Scientist: The target is a DUF433 domain-containing protein from Cyanobacteriota: MSQIEIHSITLPLKVDEAGGIRVGQTRVTLDSLLVAYQSGSTPEEIAVQYPTLTLAEIYAGITYYLTHPQQVEEYLDQRRHQAEHRRQQIARDNNLVGLRQRLLDRRQS

The starting binder is a nanobody: EVQLLESGGGLVQPGGSLRLSCAASGFDLNKYLLSWVRQAPGKGPEWVSGILVLLDLTYYADSVKGRFTISRDNSKNTLYLQMNSLRAEDTAVYYCARTPIDGDTDEPHFDYRGQGTLVTVSS

Structure prediction before any mutation:
């Protein structure tokens, strides 16, 4: 009894050189697509919002998320965490520089 | 201690094949894009291939698509680059490098790079 052969589909997800994931041949990130989906947008509504994406590409990105939810959630979390950590470090360094300058100004006056 | 240690380079004839290895240690590979970057004599670095380990998603430069394959050993922290149908223009020092996953930048940066392994494609 022969088996039905299911052909693979090439995902339209491309890693860029900064470690992000772009959809199709566009600059739209998987992050943006999934934020819209998680916020309740339908694939058809997302296609209106991101007109450079095809409906097939949108469904493929959502399917990838639904079949790998833990890894994709970790990816999204890591991207937000690293960005927030860098913003907090910049803000802390700027605050310390300002405090140091104020202390130096008082000692000289 | 972070380590990226490349091996497998050498002299090969055009049309030949090599497999490069990169032994990685000292960090969580799931937090990084791991890449092969090459630098030919007198040229700037070129991003050849990469793998986003967490999601098992790959990148290939147009110049190597269909000829090179990036992969990992499931049981080891080892990255491979299988290079087939080699050409003279593939001659370079090949580096294993990592990039932190960071949502605020689309500019590439490597925070750690190995010492490299030389590939020479010549008759």
């Amino acid at each position: 009894m022969s088996q039905i052969e299911i052909h693979s589909i090439t995902l339209p997800l491309k890693v860029d050189e900064a470690g992000g994931i772009r959809v199709g041949q566009t600059r739209v990130t998987l992050d943006s697509l999934l934020v819209a989906y998680q916020s309740g947008s339908t694939p058809e509504e997302i296609a209106v919002q991101y007109p450079t994406l095809t409906l097939a590409e949108i469904y493929a990105g959502i399917t990838y998320y639904l079949t790998h939810p833990q890894q994709v959630e970790e990816y999204l979390d890591q991207r937000r965490h690293q960005a927030e950590h860098r913003r907090q470090q910049i803000a802390r360094d700027n605050n310390l520089v300002g405090l140091r300058q104020r202390l130096l100004d008082r000692r000289q006056s | 201690e972070v380590q990226l240690l490349e091996s497998g380079g050498g002299l090969v004839q055009p049309g030949g094949s090599l497999r490069l290895s990169c032994a990685a240690s000292g960090f969580d590979l799931n937090k990084y894009l791991l890449s092969w970057v090459r630098q030919a004599p007198g040229k700037g670095p070129e991003w050849v291939s990469g793998i986003l380990v967490l999601l098992d998603l790959t990148y290939y430069a147009d110049s190597v698509k269909g000829r090179f394959t990036i992969s990992r050993d499931n049981s080891k922290n080892t990255l491979y680059l299988q290079m087939n149908s080699l050409r003279a223009e593939d001659t370079a020092v090949y580096y294993c490098a990592r990039t932190p996953i960071d949502g605020d930048t689309d500019e590439p940066h490597f925070d750690y790079r190995g010492q490299g392994t030389l590939v020479t494609v010549s008759s």

Where do they meet?

Colleague: The site combines the target's strands and loop around V15 to I21 with a helical face including Y75, Q78 and R79. The binder's CDR2 leucines, L52, L54, L55 and L57, cover a largely hydrophobic patch, with CDR1 and CDR3 alongside. Numbering is sequential along each chain, not an antibody scheme. Every structure and outcome here is computed, and none is a laboratory measurement.

Scientist: T58 in CDR2 grazes target V15, and T99 in CDR3 rests against target A18. What happens to binding with T58D/T99R?

Colleague: Predicted binding decreases, so the start remains the working design. R99 adds a hydrogen bond to target A18's backbone, D58 stays peripheral, and binder Y59 settles against target V15. Those gains don't explain the decline.

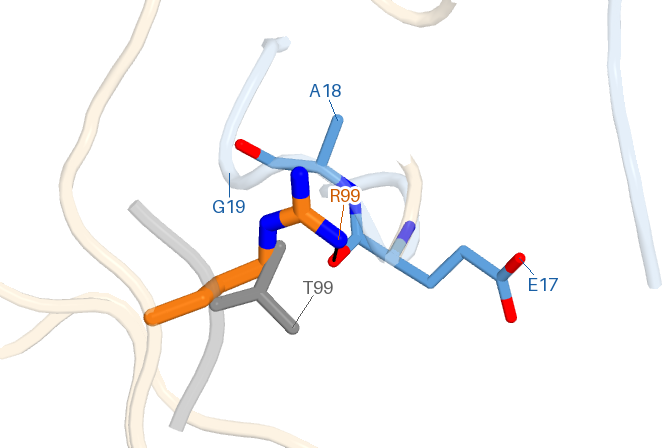
T99R beside target E17, A18 and G19, with the old side chain gray, the new one orange and target residues blue. These views use one predicted model apiece and draw its polar contacts as dashes; the text follows the consensus of the predictions, so the two can differ.

Scientist: G103 in CDR3 has no consistent target contact. Does G103V strengthen the binder's hold?

Colleague: No, modelled binding gets weaker, and no reliable pose emerges. The loop may need glycine's small size or backbone freedom.

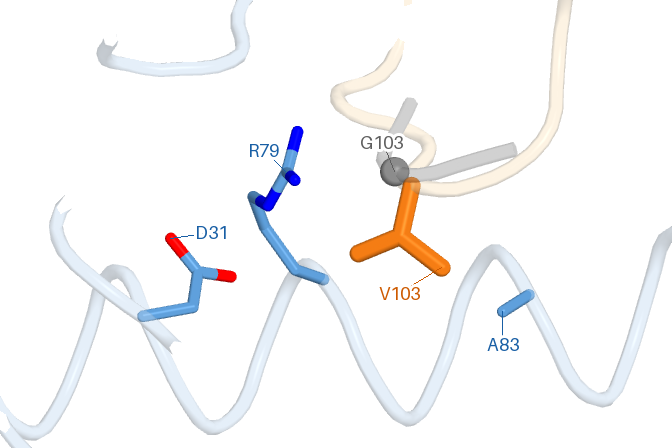
G103V with target D31, R79 and A83.

Scientist: D102 in CDR3 brushes target Q82. Which way does D102R shift affinity?

Colleague: Upward; affinity is predicted to rise, and this becomes the working design. R102's backbone hydrogen-bonds to target R79. Better loop placement may outweigh having its positive charge near target R86.

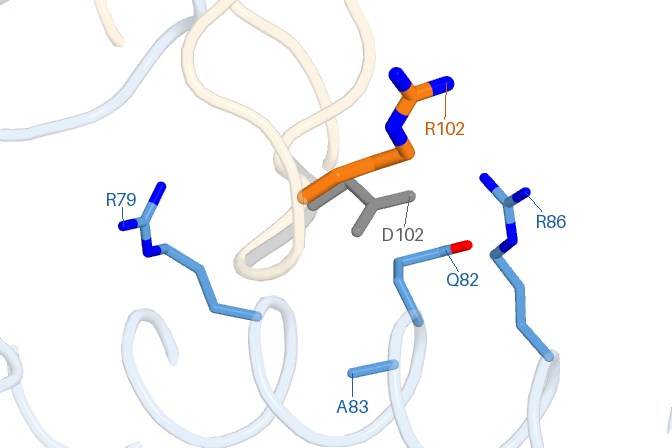
D102R with target R79, Q82, A83 and R86.

Scientist: L57 in CDR2 lies against target V15, I21 and Y64. Does L57K strengthen binding?

Colleague: No, predicted binding gets much weaker, with no dependable pose. Burying lysine's charge in that hydrophobic patch is probably costly, so L57 stays.

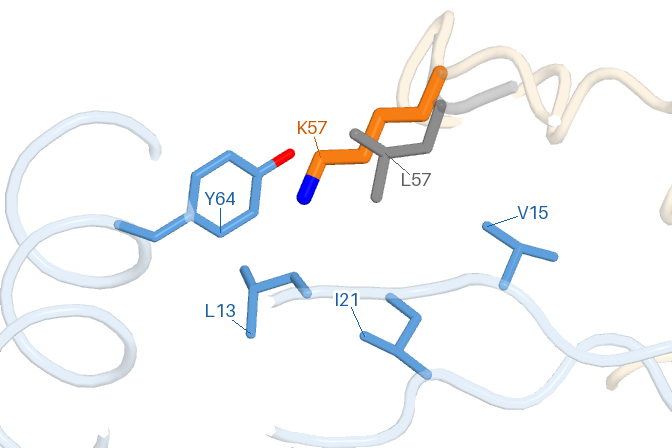
L57K laid onto the earlier pose, with target L13, V15, I21 and Y64.

Scientist: In CDR3, P100 skims target A18 and G103 now skims target R79. How does P100E/G103D affect the favourability of binding?

Colleague: It goes down sharply in the prediction, and the binder's placement becomes uncertain. Given G103V, losing glycine is a plausible cause, though the two mutations aren't separated here.

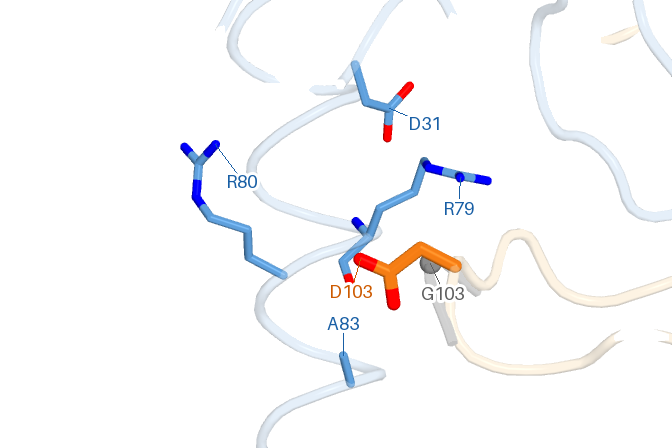
G103D with target D31, R79, R80 and A83.

Scientist: K31 in CDR1 leans on target Q78, and Y59 in CDR2 just reaches target V15. Is binding lower or higher after K31R/Y59S?

Colleague: Higher, as computed, and both mutations join the working design. R31 keeps the contact with target Q78, while S59 sits against target V15 and hydrogen-bonds to its backbone. Binder W47 loses target D16, and binder K65 is near the like-charged target K14. Serine's short reach may suit that strand, although either mutation could supply the gain.

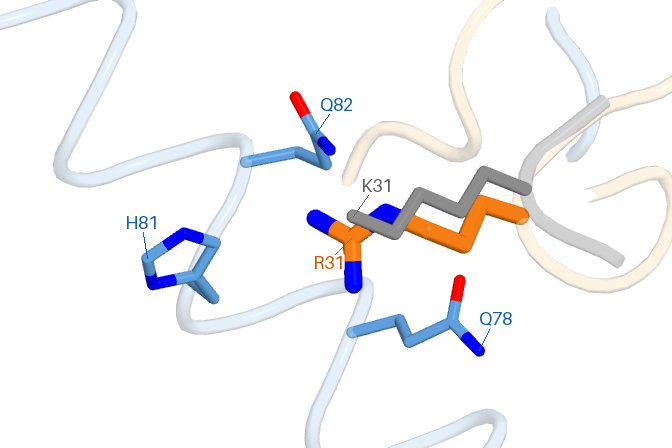
K31R with target Q78, H81 and Q82.

Scientist: I101 in CDR3 presses against target Y75 and R79. What happens with I101Q?

Colleague: Predicted binding stays about level, so the working design keeps I101. Q101 retains both contacts, adds target Q78, and hydrogen-bonds to target R79 and the G19 backbone. Those bonds may only repay the cost of stripping water from the amide.

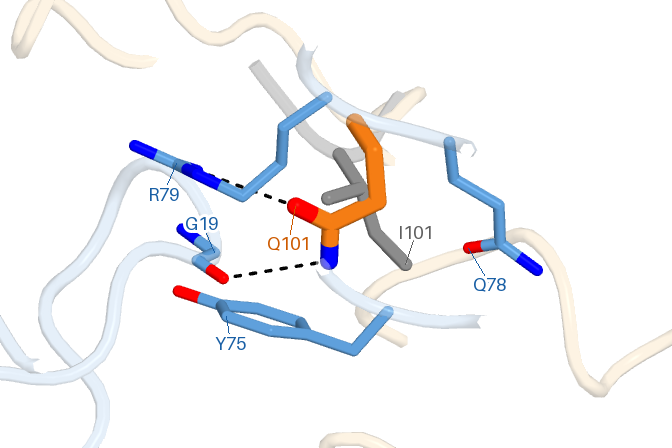
I101Q with target G19, Y75, Q78 and R79.

Scientist: L52 in CDR2 nestles among target V15, I21 and Y75. Does L52W tighten the hold?

Colleague: No, modelled binding gets far weaker, without a trustworthy pose. Tryptophan is probably too large for this space between strands and helix.

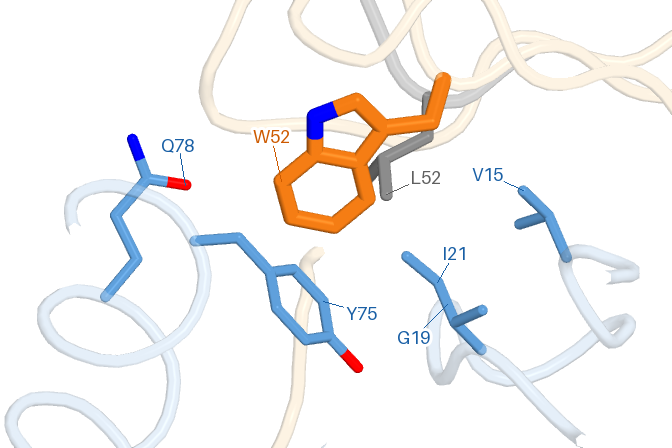
L52W with target V15, G19, I21, Y75 and Q78.

Scientist: Binder P100 lightly touches target A18 and Q82, while I101 meets target Y75 and R79. Which way does P100E/I101L move affinity?

Colleague: Upward; expected affinity rises, making this the working design. E100 remains peripheral, and L101 contacts target G19 and Y75. Binder R102 gains packing with target Q82, and P108 with target A18. Binder N30 and L55 lose backbone hydrogen bonds to target Q78 and Y64, and L57 loses target I21. CDR3 may fit better overall, but neither mutation can take sole credit.

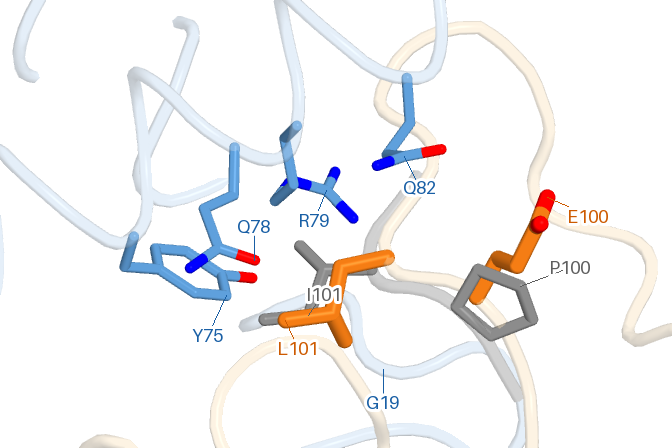
P100E/I101L with target G19, Y75, Q78, R79 and Q82.

Scientist: L33 in CDR1 covers target E17 and G19, and binder E100 grazes target A18 and Q82. Does L33D/E100N strengthen binding?

Colleague: No, computed binding gets much weaker, and the pose is unresolved. Aspartate would replace a hydrophobic contact with negative charge beside target D16 and E17. That seems unfavourable, though E100N may contribute.

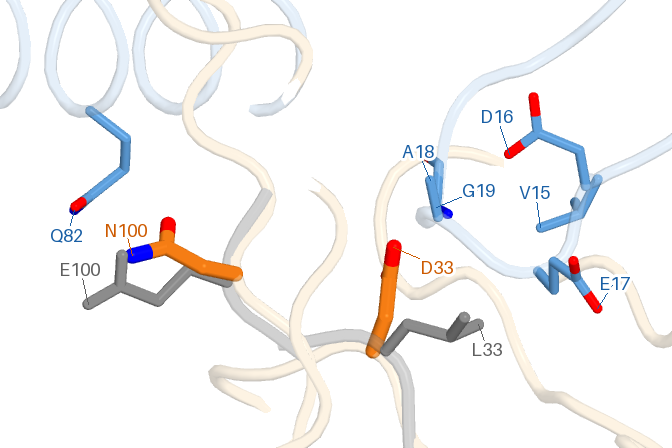
L33D/E100N laid onto the earlier pose, with target V15, D16, E17, A18, G19 and Q82.

Scientist: In CDR3, D104 rests on target A83 and E107 brushes target A18. How does D104S/E107L affect the favourability of binding?

Colleague: It is predicted to go down. S104 only skims target R79, and L107 finds no lasting contact. Binder R102 loses packing with target Q82 and R86, and G103 loses a backbone-to-backbone hydrogen bond with target R79. Contacts return at binder N30, L55 and L57, but apparently don't compensate for a looser CDR3.

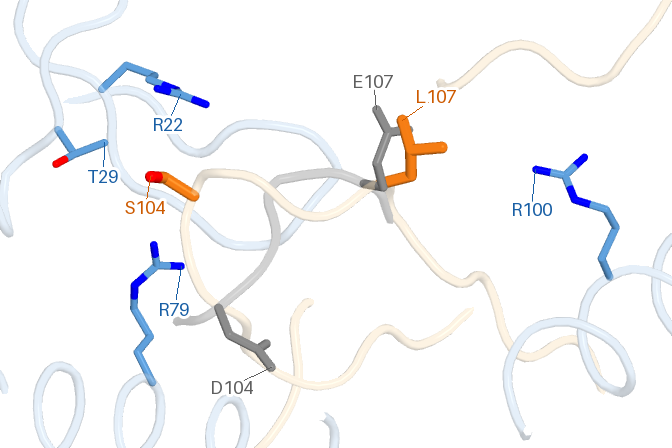
D104S/E107L with target R22, T29, R79 and R100, the old binder laid onto the new pose.

Scientist: L55 in CDR2 sits against target Q71, V72 and Y75. Is binding lower or higher after L55Y?

Colleague: Far lower in the prediction, with no convincing placement. A rigid aromatic ring may not fit where leucine meets the helix.

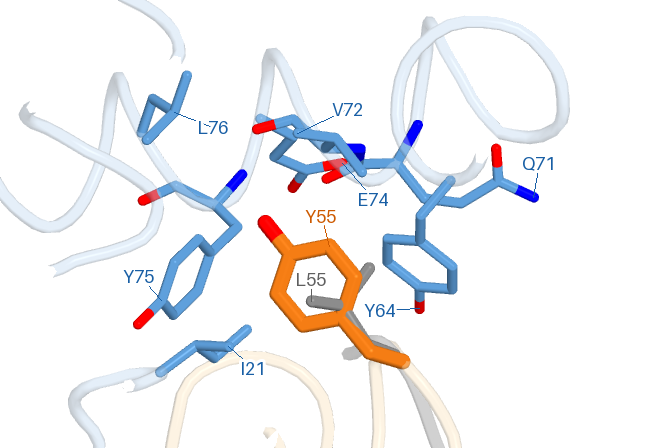
L55Y laid onto the earlier pose, with target residues including Y64, Q71, V72 and Y75.

Scientist: Binder L33 contacts target E17 and G19. Binder R102 lies along target Q82 and R86, its backbone bonded to target R79. What happens with L33A/R102G?

Colleague: Predicted binding decreases greatly. Both smaller residues make only glancing contacts, and binder G103 and D104 lose their hold on target R79 and A83. CDR2 contacts also shift. Removing packing from two parts of the site probably hurts, though their shares are unknown.

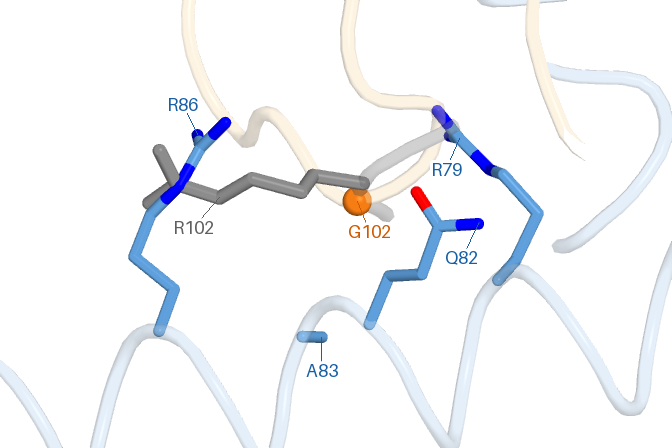
R102G with target R79, Q82, A83 and R86.

Scientist: Binder D104 touches target A83. Does D104M strengthen the hold?

Colleague: No, modelled binding gets weaker. M104 hardly reaches target A83, and binder G103 loses its bond to target R79, despite gains at binder N30 and L55. Together with D104S/E107L, this suggests aspartate helps position the loop against the arginine-rich helix.

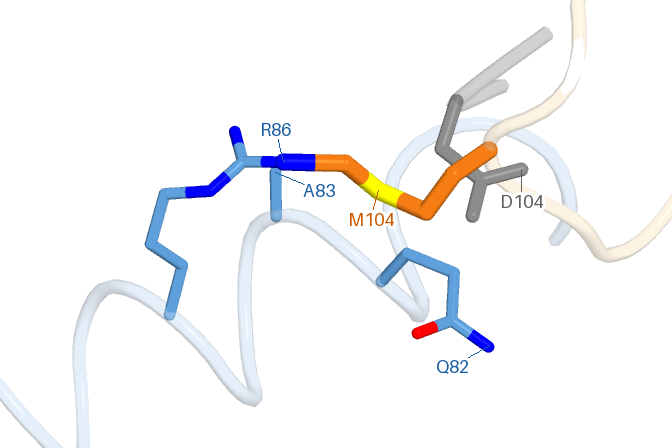
D104M with target Q82, A83 and R86, the old binder laid onto the new pose.

Scientist: Binder S59 bonds to target V15's backbone, and R102 engages target R79, Q82 and R86. Which way does S59Y/R102N shift affinity?

Colleague: Downward; affinity is expected to drop. Y59 lacks serine's hydrogen bond, while N102 keeps the backbone bond to target R79 but loses the packing. Either loss could outweigh the contacts regained by binder W47, L55 and L57.

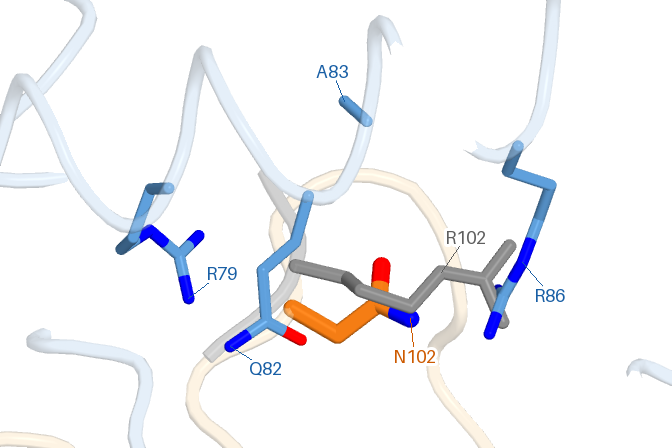
R102N with target R79, Q82, A83 and R86.

Scientist: Binder L101 meets target G19 and Y75, next to R102 on target R79, Q82 and R86. Does L101I/R102Y strengthen binding?

Colleague: No, predicted binding gets much weaker. Y102 preserves arginine's packing and backbone bond, but I101 shifts to target Q78, and binder G103 and D104 lose target R79 and A83. Although binder L57 gains contacts, the pair seems to unseat part of CDR3.

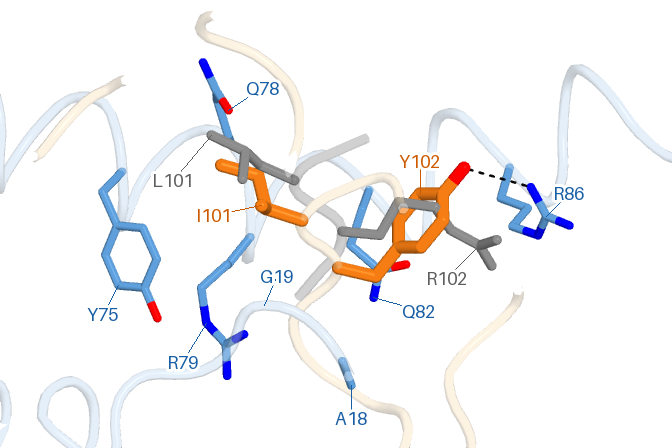
L101I/R102Y with target residues including G19, Y75, Q78, R79, Q82 and R86.

Scientist: P108 in CDR3 rests against target E17 and A18. How does P108I affect the favourability of binding?

Colleague: It goes down, as computed. I108 keeps target E17 but loses A18, while binder L57 regains target I21. Proline's ring may hold CDR3 in a shape that suits this target loop.

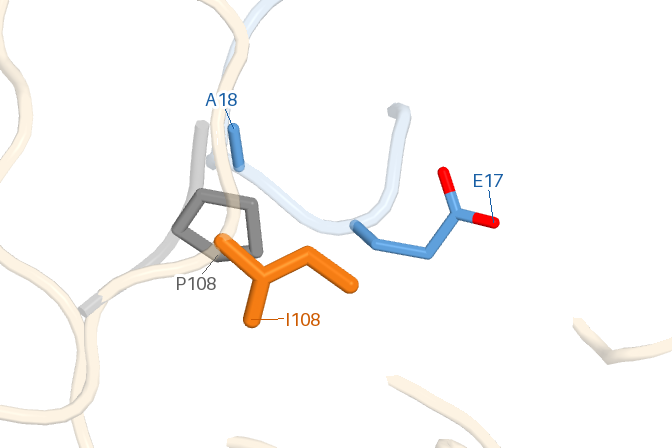
P108I with target E17 and A18.

Scientist: N30 in CDR1 grazes target Q78, and binder T99 sits on target A18. Is binding lower or higher after N30L/T99S?

Colleague: Lower, by prediction. L30 remains marginal, S99 has no stable contact, and binder P108 also loses target A18, despite gains at binder L33, L55 and L57. Threonine's methyl group may support the local packing, but N30L could matter too.

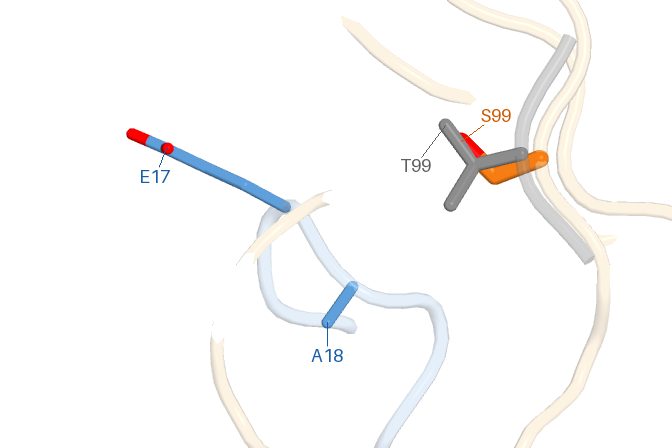
T99S with target E17 and A18.

Scientist: Which design comes out best overall?

Colleague: The working design carrying K31R/Y59S/P100E/I101L/D102R, which has a confidently modelled interface and is predicted to bind far better than the start: EVQLLESGGGLVQPGGSLRLSCAASGFDLNRYLLSWVRQAPGKGPEWVSGILVLLDLTSYADSVKGRFTISRDNSKNTLYLQMNSLRAEDTAVYYCARTELRGDTDEPHFDYRGQGTLVTVSS

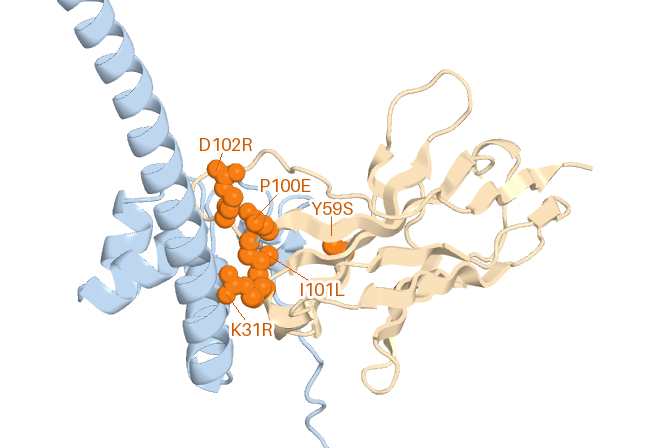
The whole final complex, with the target pale blue, the binder pale orange and side chains that differ from the start as orange spheres.

Scientist: What does this target want from a binder?

Colleague: The predictions favor leucine-sized hydrophobic side chains at binder positions 52, 55 and 57, over target V15, I21, V72 and Y75. Around target V15 to G19, they favor binder L33, T99 and P108 for close packing, and a small hydrogen-bonding residue at 59, though the evidence for 33, 59 and 99 comes from paired mutations.

Along the helix, they favor a CDR3 with L101, R102, G103 and D104, making backbone hydrogen bonds to target R79 and packing against target Y75, Q82, A83 and R86. Position 101 also tolerates glutamine in place of isoleucine, and binder D106 forms a salt bridge with target R27.

They disfavor large aromatics at binder 52 or 55, lysine at 57, replacing G103 or D104, and probably an acidic or very small residue at 33. An extra hydrogen bond alone doesn't ensure better predicted binding, and contacts gained elsewhere don't appear to make up for loosening CDR3.